Designing a Helical Minibinder Against a DtxR-Type Protein

The surface that the binder covers is mostly helical, a stretch of leucine, isoleucine and phenylalanine side chains accompanied by glutamates and lysines. It belongs to an HTH dtxR-type domain-containing protein from the Terrabacteria group. The binder has 88 residues and meets this surface with two helices.

Target sequence: MESKKYSESLENYLEAICMHGGINVRSIDLAKQLKVSRASVNKAINTLIEEGLVEKELYGDISLTPKGKEISHKILWKHNLLKSFLINILKVEPEIANEEACGIEHSISDETGRKLEKFMEQLKTE

Starting design: QQLSAKDQKIVAAMKKQIFQIIKTAIQAIKAILDEDGDDDDDDKERRVRDVLRRARRLVRKDIRNMKEFIKYRKEKRKEKEEKKKRED

All structures and binding changes described here are computed predictions, not measurements. Each round mutates the incumbent, the best binder so far.

1. For phenylalanine 19 to valine with lysine 30 to asparagine, predicted affinity is severely compromised. In the incumbent's first helix, Phe19 rests on target Gly103 and Ile104, and Lys30 on target Thr112. The variant cannot be placed reliably. Valine may be too short to cover the glycine, but either mutation could be responsible, and both are discarded.

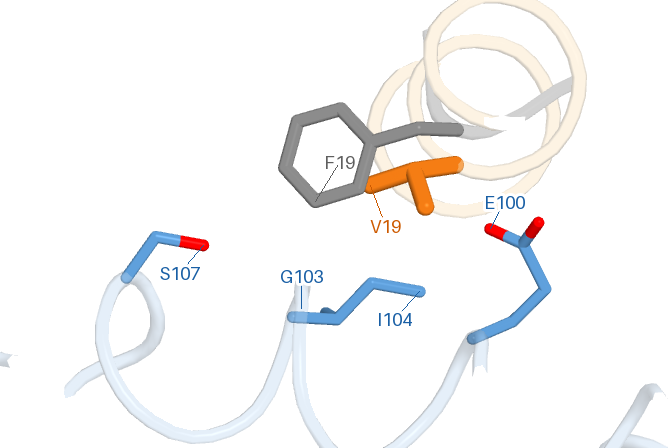
Phenylalanine 19 to valine, overlaid on the earlier pose near target Gly103 and Ile104, with the old side chain gray, the new one orange and target residues blue. Dashes in these pictures mark polar contacts in a single prediction; some don't hold up in repeat predictions, and the text doesn't count them.

2. If isoleucine 63 is changed to valine, the binder is expected to bind the target worse. Ile63, in the second helix, lies against target Val92 and Ile96. Valine is one carbon smaller and may fill this nonpolar patch less well, although the variant has no dependable pose to confirm it. The incumbent stands.

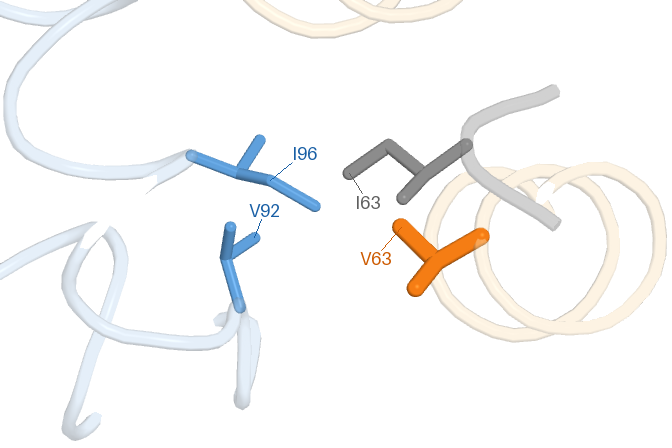
Isoleucine 63 to valine, beside target Val92 and Ile96.

3. The next mutation is arginine 56 to leucine, and this binder is predicted to bind far more weakly than the incumbent. Arg56, in the second helix, hydrogen-bonds to the backbone of target Ile89 and leans on target Leu90. The variant's placement is uncertain. Leucine has no polar tip, which may matter beside an accessible backbone, and arginine stays.

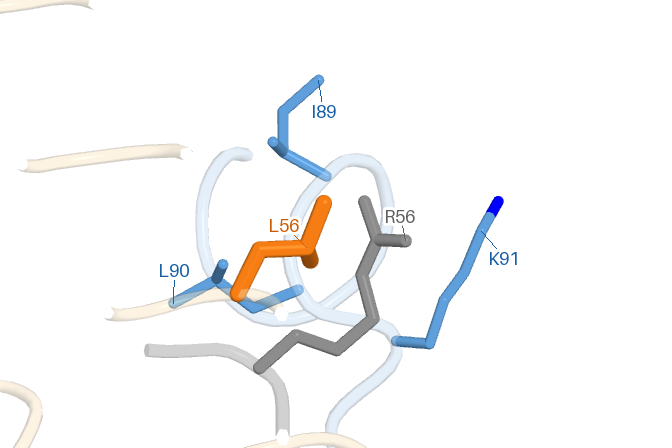
Arginine 56 to leucine, beside target Ile89, Leu90 and Lys91.

4. Assuming a change of arginine 49 to isoleucine, the modelled complex is less stable. Arg49, in the second helix, only grazes target Leu123 and Glu126, and isoleucine makes no lasting contact. A weak attraction to the glutamate may be what is lost. The mutation is dropped.

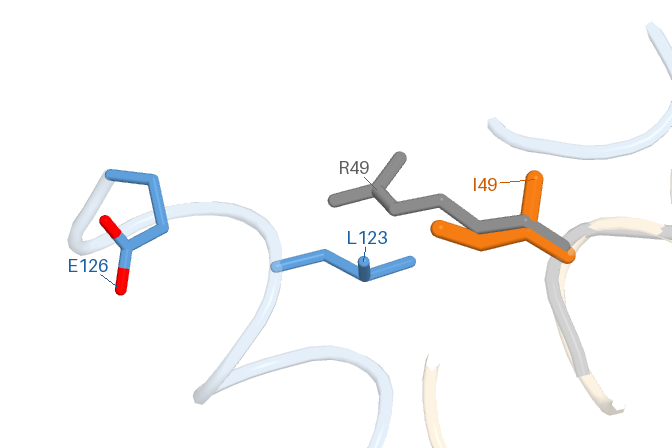
Arginine 49 to isoleucine, near target Leu123 and Glu126.

5. Consider aspartate 34 to leucine with isoleucine 63 to valine: predicted affinity is greatly lowered. Asp34, in the first helix, forms a salt bridge with target Lys115 that leucine cannot make, and no reliable pose emerges. Val63 alone costs less in round 2, which suggests that losing the aspartate adds to the damage. Neither is kept.

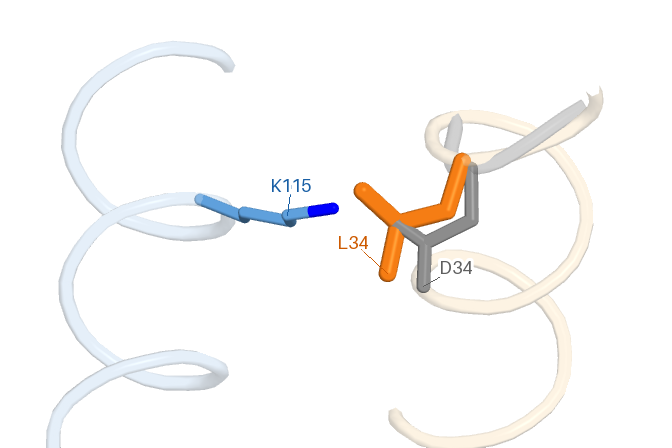
Aspartate 34 to leucine, overlaid on the earlier pose beside target Lys115.

6. With lysine 15 to phenylalanine and arginine 60 to leucine, computed affinity is badly compromised. Lys15, in the first helix, pairs with target Glu99, while Arg60, in the second, brushes target Leu90 and Lys91. The variant finds no convincing position. Removing the salt bridge is a plausible cause, though not an isolated one, and the starting design remains the incumbent.

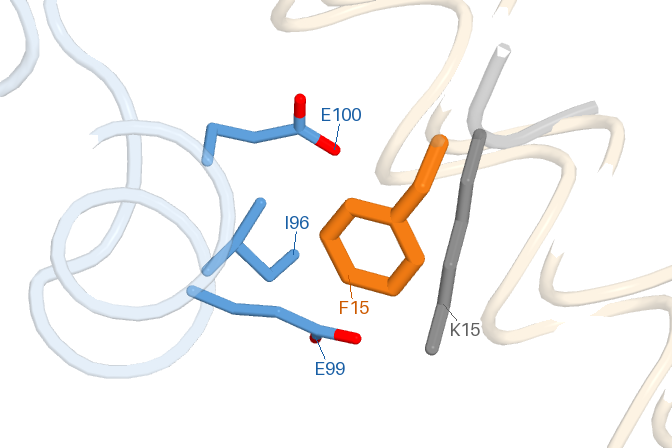
Lysine 15 to phenylalanine, overlaid on the earlier pose near target Ile96, Glu99 and Glu100.

7. Given aspartate 40 to serine and glutamate 45 to methionine, the binder is expected to bind better. Loop position 40 makes no stable contact with either side chain. In the second helix, Glu45 holds a negative charge near target Glu126, whereas Met45 settles against target Phe119. Trading repulsion for nonpolar contact is the likelier explanation, although serine may contribute. Both mutations enter the new incumbent.

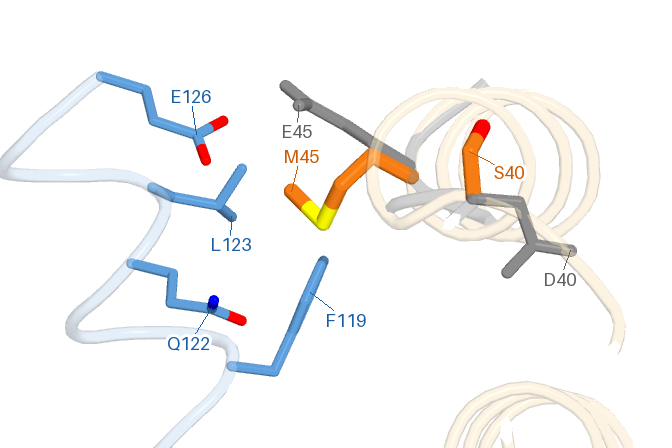
Glutamate 45 to methionine and aspartate 40 to serine, with target Phe119, Gln122, Leu123 and Glu126.

8. A binder carrying isoleucine 21 to leucine is predicted to bind about as strongly as the incumbent. Neither side chain at this first-helix position steadily engages the target. Binder Arg56 gains a contact with target Lys91 to no evident benefit, and Ile21 stays.

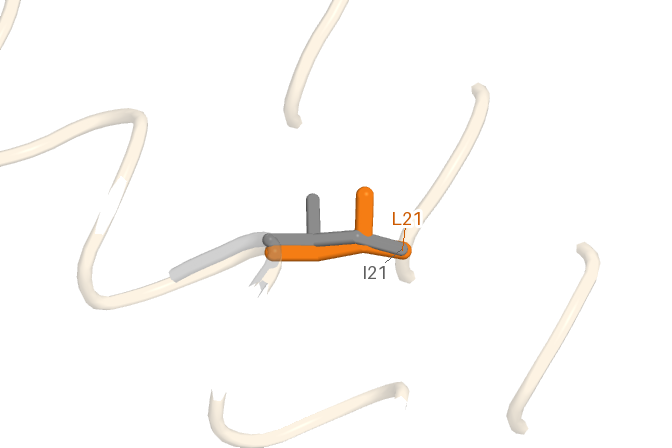
Isoleucine 21 to leucine, with no target residue near enough to draw.

9. If the binder acquires methionine 45 to leucine, the complex is predicted to be less stable. Both side chains touch target Phe119, so the contacts do not explain the difference. Flexible, unbranched methionine may fit the ring more comfortably, and it is retained.

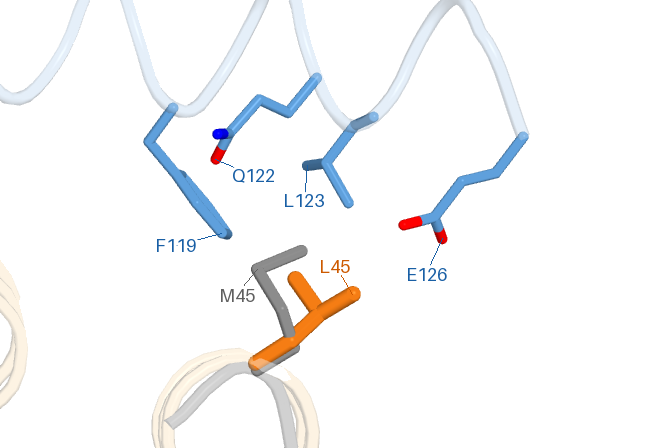
Methionine 45 to leucine, near target Phe119, Gln122 and Leu123.

10. Take isoleucine 26 to phenylalanine: modelled affinity falls far below the incumbent's. Ile26, in the first helix, sits on target Phe85. The new ring instead reaches target Leu82, Ile104, Ile108 and Leu116. Binder Leu33 gains a backbone hydrogen bond to target Lys115 but leaves target Phe119, while binder Asp34 and Ile63 lose their packing against target Lys115 and Ile96, respectively. The larger side chain seems to win local contacts by unsettling the wider interface. Ile26 stays.

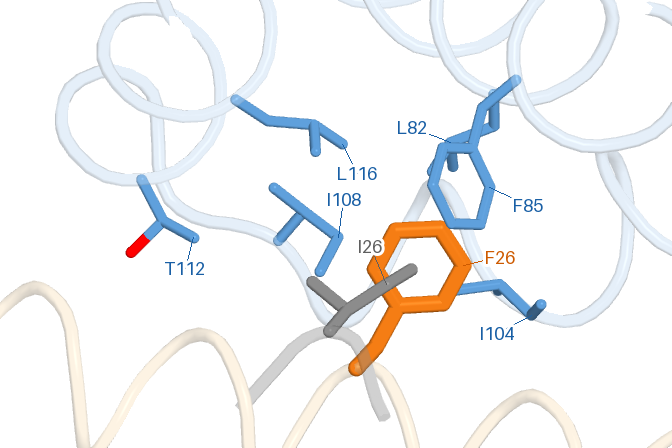
Isoleucine 26 to phenylalanine, among target Leu82, Phe85, Ile104, Ile108 and Leu116.

11. For isoleucine 18 to valine with arginine 56 to alanine, predicted affinity is heavily compromised. Ile18, in the first helix, only skims target Glu100, while alanine removes most of the side chain that meets target Ile89 and Leu90. No trustworthy pose results. Round 3 casts suspicion on position 56 without clearing Val18, and both mutations are dropped.

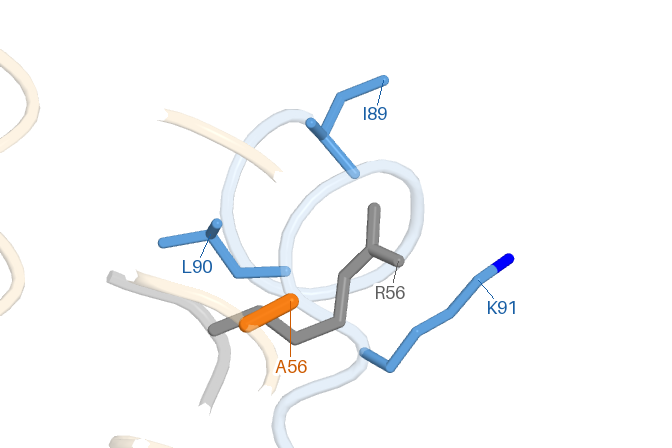
Arginine 56 to alanine, beside target Ile89, Leu90 and Lys91.

12. If valine 48 is changed to alanine, the binder is expected to bind much better. This second-helix position touches target Phe119 before and after. Elsewhere, binder Ile29 moves from target Phe85 to Phe119, and binder Ile18 and Lys30 gain contacts with target Glu100 and Glu111, respectively. The smaller side chain may let the helices seat more snugly around the ring. This variant becomes the incumbent.

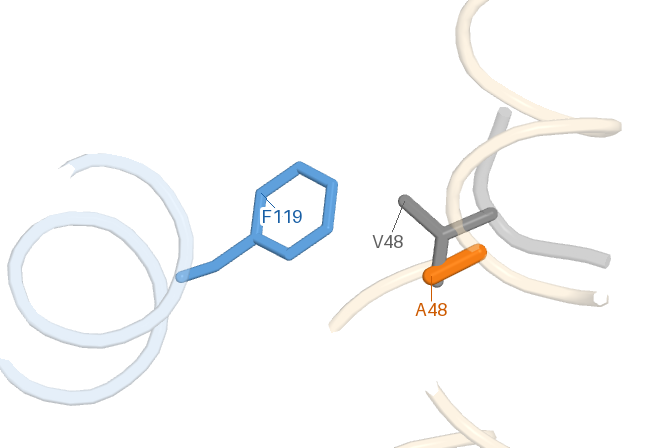
Valine 48 to alanine, beside target Phe119.

13. Next come lysine 15 to alanine and lysine 67 to arginine, giving a binder predicted to bind far more weakly. Ala15 loses the salt bridge to target Glu99 and scarcely reaches target Glu100, against which binder Ile18 no longer packs. Arg67, in the second helix, preserves the salt bridge to target Glu93 and adds packing there. The loss probably arises at position 15, in keeping with round 6, but neither round tests it alone. Both lysines stay.

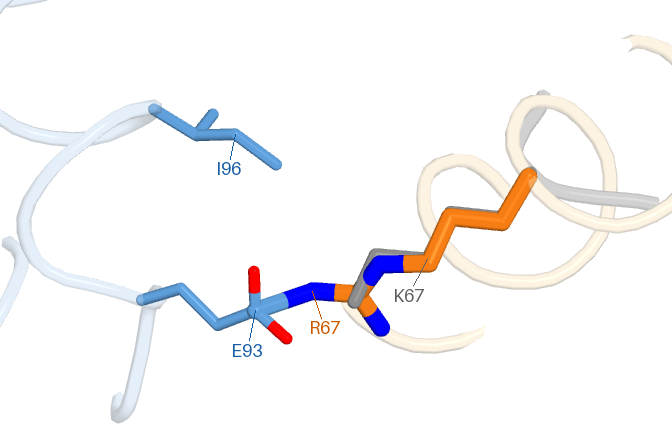
Lysine 67 to arginine, near target Glu93 and Ile96.

14. Assuming arginine 49 to leucine and isoleucine 63 to lysine, the computed complex is much less stable. By now Arg49 lies against target Leu123 and forms a salt bridge with target Glu126. Leucine cannot supply that charge, and lysine would bring one to the nonpolar target residues Val92 and Ile96. Either could be costly, but the variant's pose is unresolved. The incumbent stands.

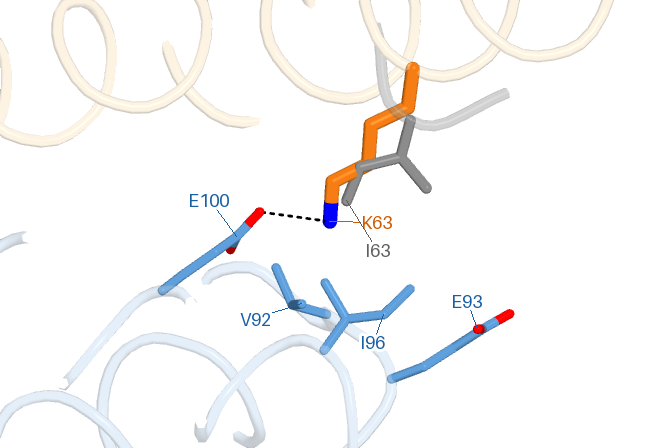
Isoleucine 63 to lysine, near target Val92, Glu93, Ile96 and Glu100.

15. Consider phenylalanine 19 to isoleucine with isoleucine 63 to histidine: predicted affinity is raised. Ile19 still covers target Gly103 but gives up target Ile104. His63 keeps the contacts with target Val92 and Ile96 and also touches and hydrogen-bonds to target Glu100, as suits a ring with both a flat face and polar nitrogens. Binder Lys23 now lies on target Ile104 and exchanges packing for a hydrogen bond at target Ser107, while binder Ile18 and Ile22 cease packing against target Glu100. The credit cannot be divided, and both mutations are carried forward.

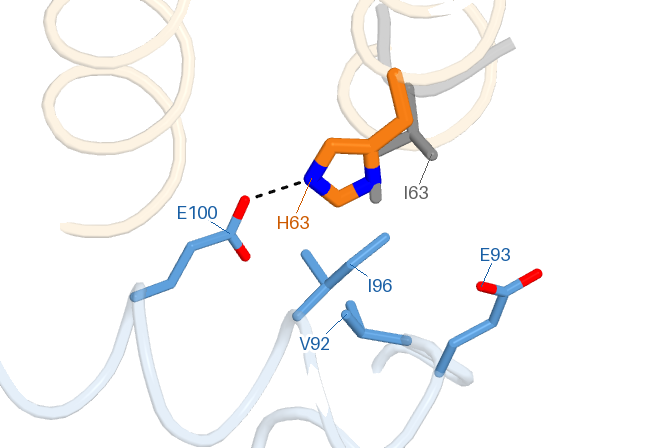
Isoleucine 63 to histidine, near target Val92, Glu93, Ile96 and Glu100.

16. With leucine 33 to arginine and arginine 49 to lysine, modelled affinity is severely compromised. Leu33, in the first helix, rests on target Phe119. Arg33 instead pairs with target Glu126, the former partner of Arg49, while Lys49 has no regular contact and the binder adopts a different pose. The replacement salt bridge apparently cannot repay the lost packing, and neither mutation is kept.

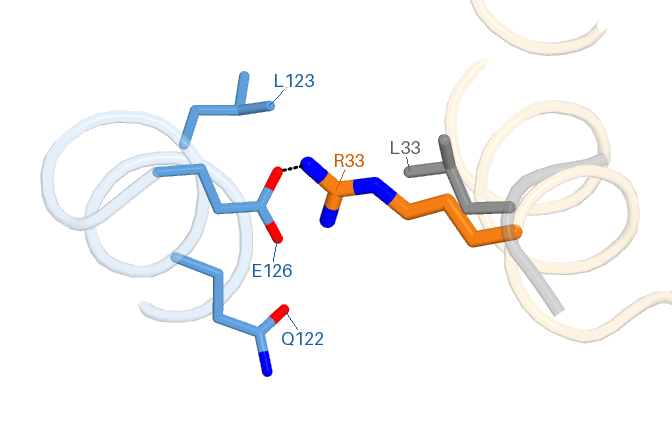
Leucine 33 to arginine, with the old binder overlaid on the new pose near target Gln122, Leu123 and Glu126.

17. Given arginine 56 to glutamine and lysine 67 to asparagine, the binder is expected to bind much as before. Gln56 stays against target Leu90 but loses the hydrogen bond to target Ile89 and the contact with target Lys91. Asn67 gives up the salt bridge to target Glu93. Neither polar link seems essential in this design, so the lost hydrogen bond may not fully explain round 3. The incumbent is unchanged.

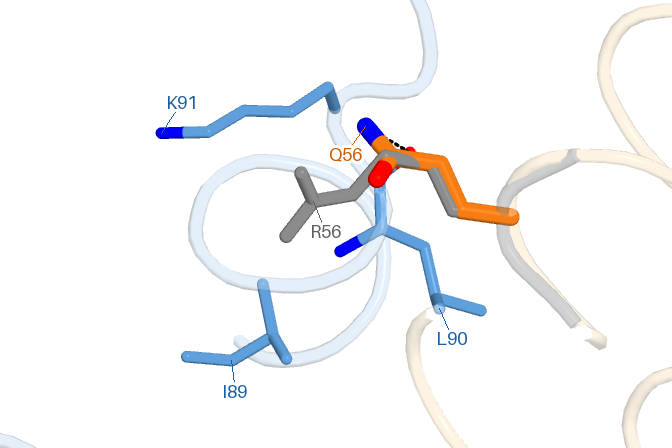
Arginine 56 to glutamine, beside target Ile89, Leu90 and Lys91.

18. A binder carrying arginine 49 to tryptophan and arginine 56 to valine is predicted to bind far more weakly than the incumbent. Trp49 holds neither target Leu123 nor Glu126, and binder Met45 also loses target Leu123. Val56 retains only target Leu90, as glutamine does. That points toward position 49, although valine's poor helix-forming tendency may also count. Both mutations are discarded.

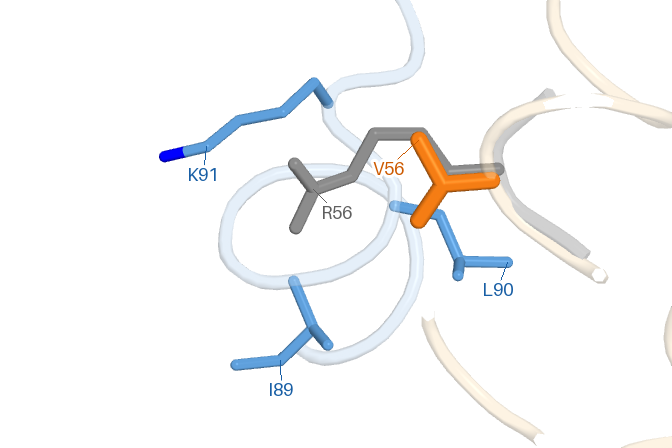
Arginine 56 to valine, beside target Ile89, Leu90 and Lys91.

The best design is the incumbent from round 15, which differs from the start by Ile19, Ser40, Met45, Ala48 and His63. It is predicted to bind far better than the starting design, and its interface is modelled with confidence.

Final design: QQLSAKDQKIVAAMKKQIIQIIKTAIQAIKAILDEDGDDSDDDKMRRARDVLRRARRLVRKDHRNMKEFIKYRKEKRKEKEEKKKRED

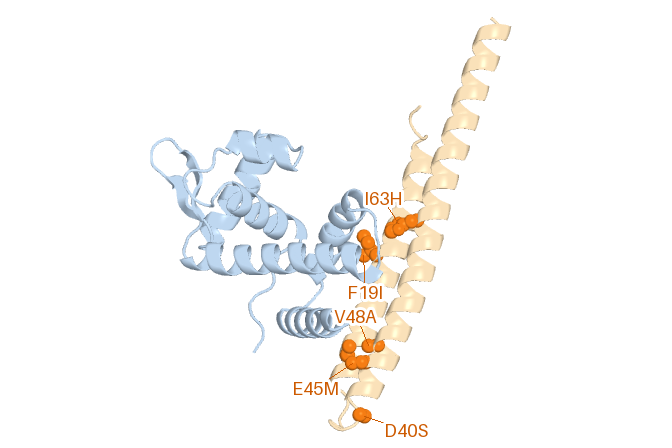
The final complex, with the target pale blue, the binder pale orange and side chains that differ from the start as orange spheres.

The predictions favor a closely fitted nonpolar core. Binder Ile29, Leu33, Met45, Ala48 and Leu52 gather around target Phe119, where alanine is preferred to valine at 48 and methionine to leucine at 45. Binder Ile26 and Leu52 cover target Phe85, Ile22 meets target Leu86, Leu90 and Ile104, and Ile19 covers target Gly103. Positions 22, 29 and 52 are untested by mutation.

Around that core, they favor complementary polar side chains: binder Lys15 for target Glu99, Asp34 for target Lys115 and Arg49 for target Glu126. Histidine at 63, tested only alongside Ile19, offers both packing and a hydrogen bond to target Glu100. Position 56 appears to suit a long polar side chain, arginine or glutamine, while the charge at 67 seems dispensable. The changes to avoid are aromatic bulk at 26, valine at 63 and nonpolar replacements at 49 or 56. On the weaker evidence of paired mutations, the predictions also disfavor a negative charge at 45, arginine at 33 and loss of the charges at 15 and 34.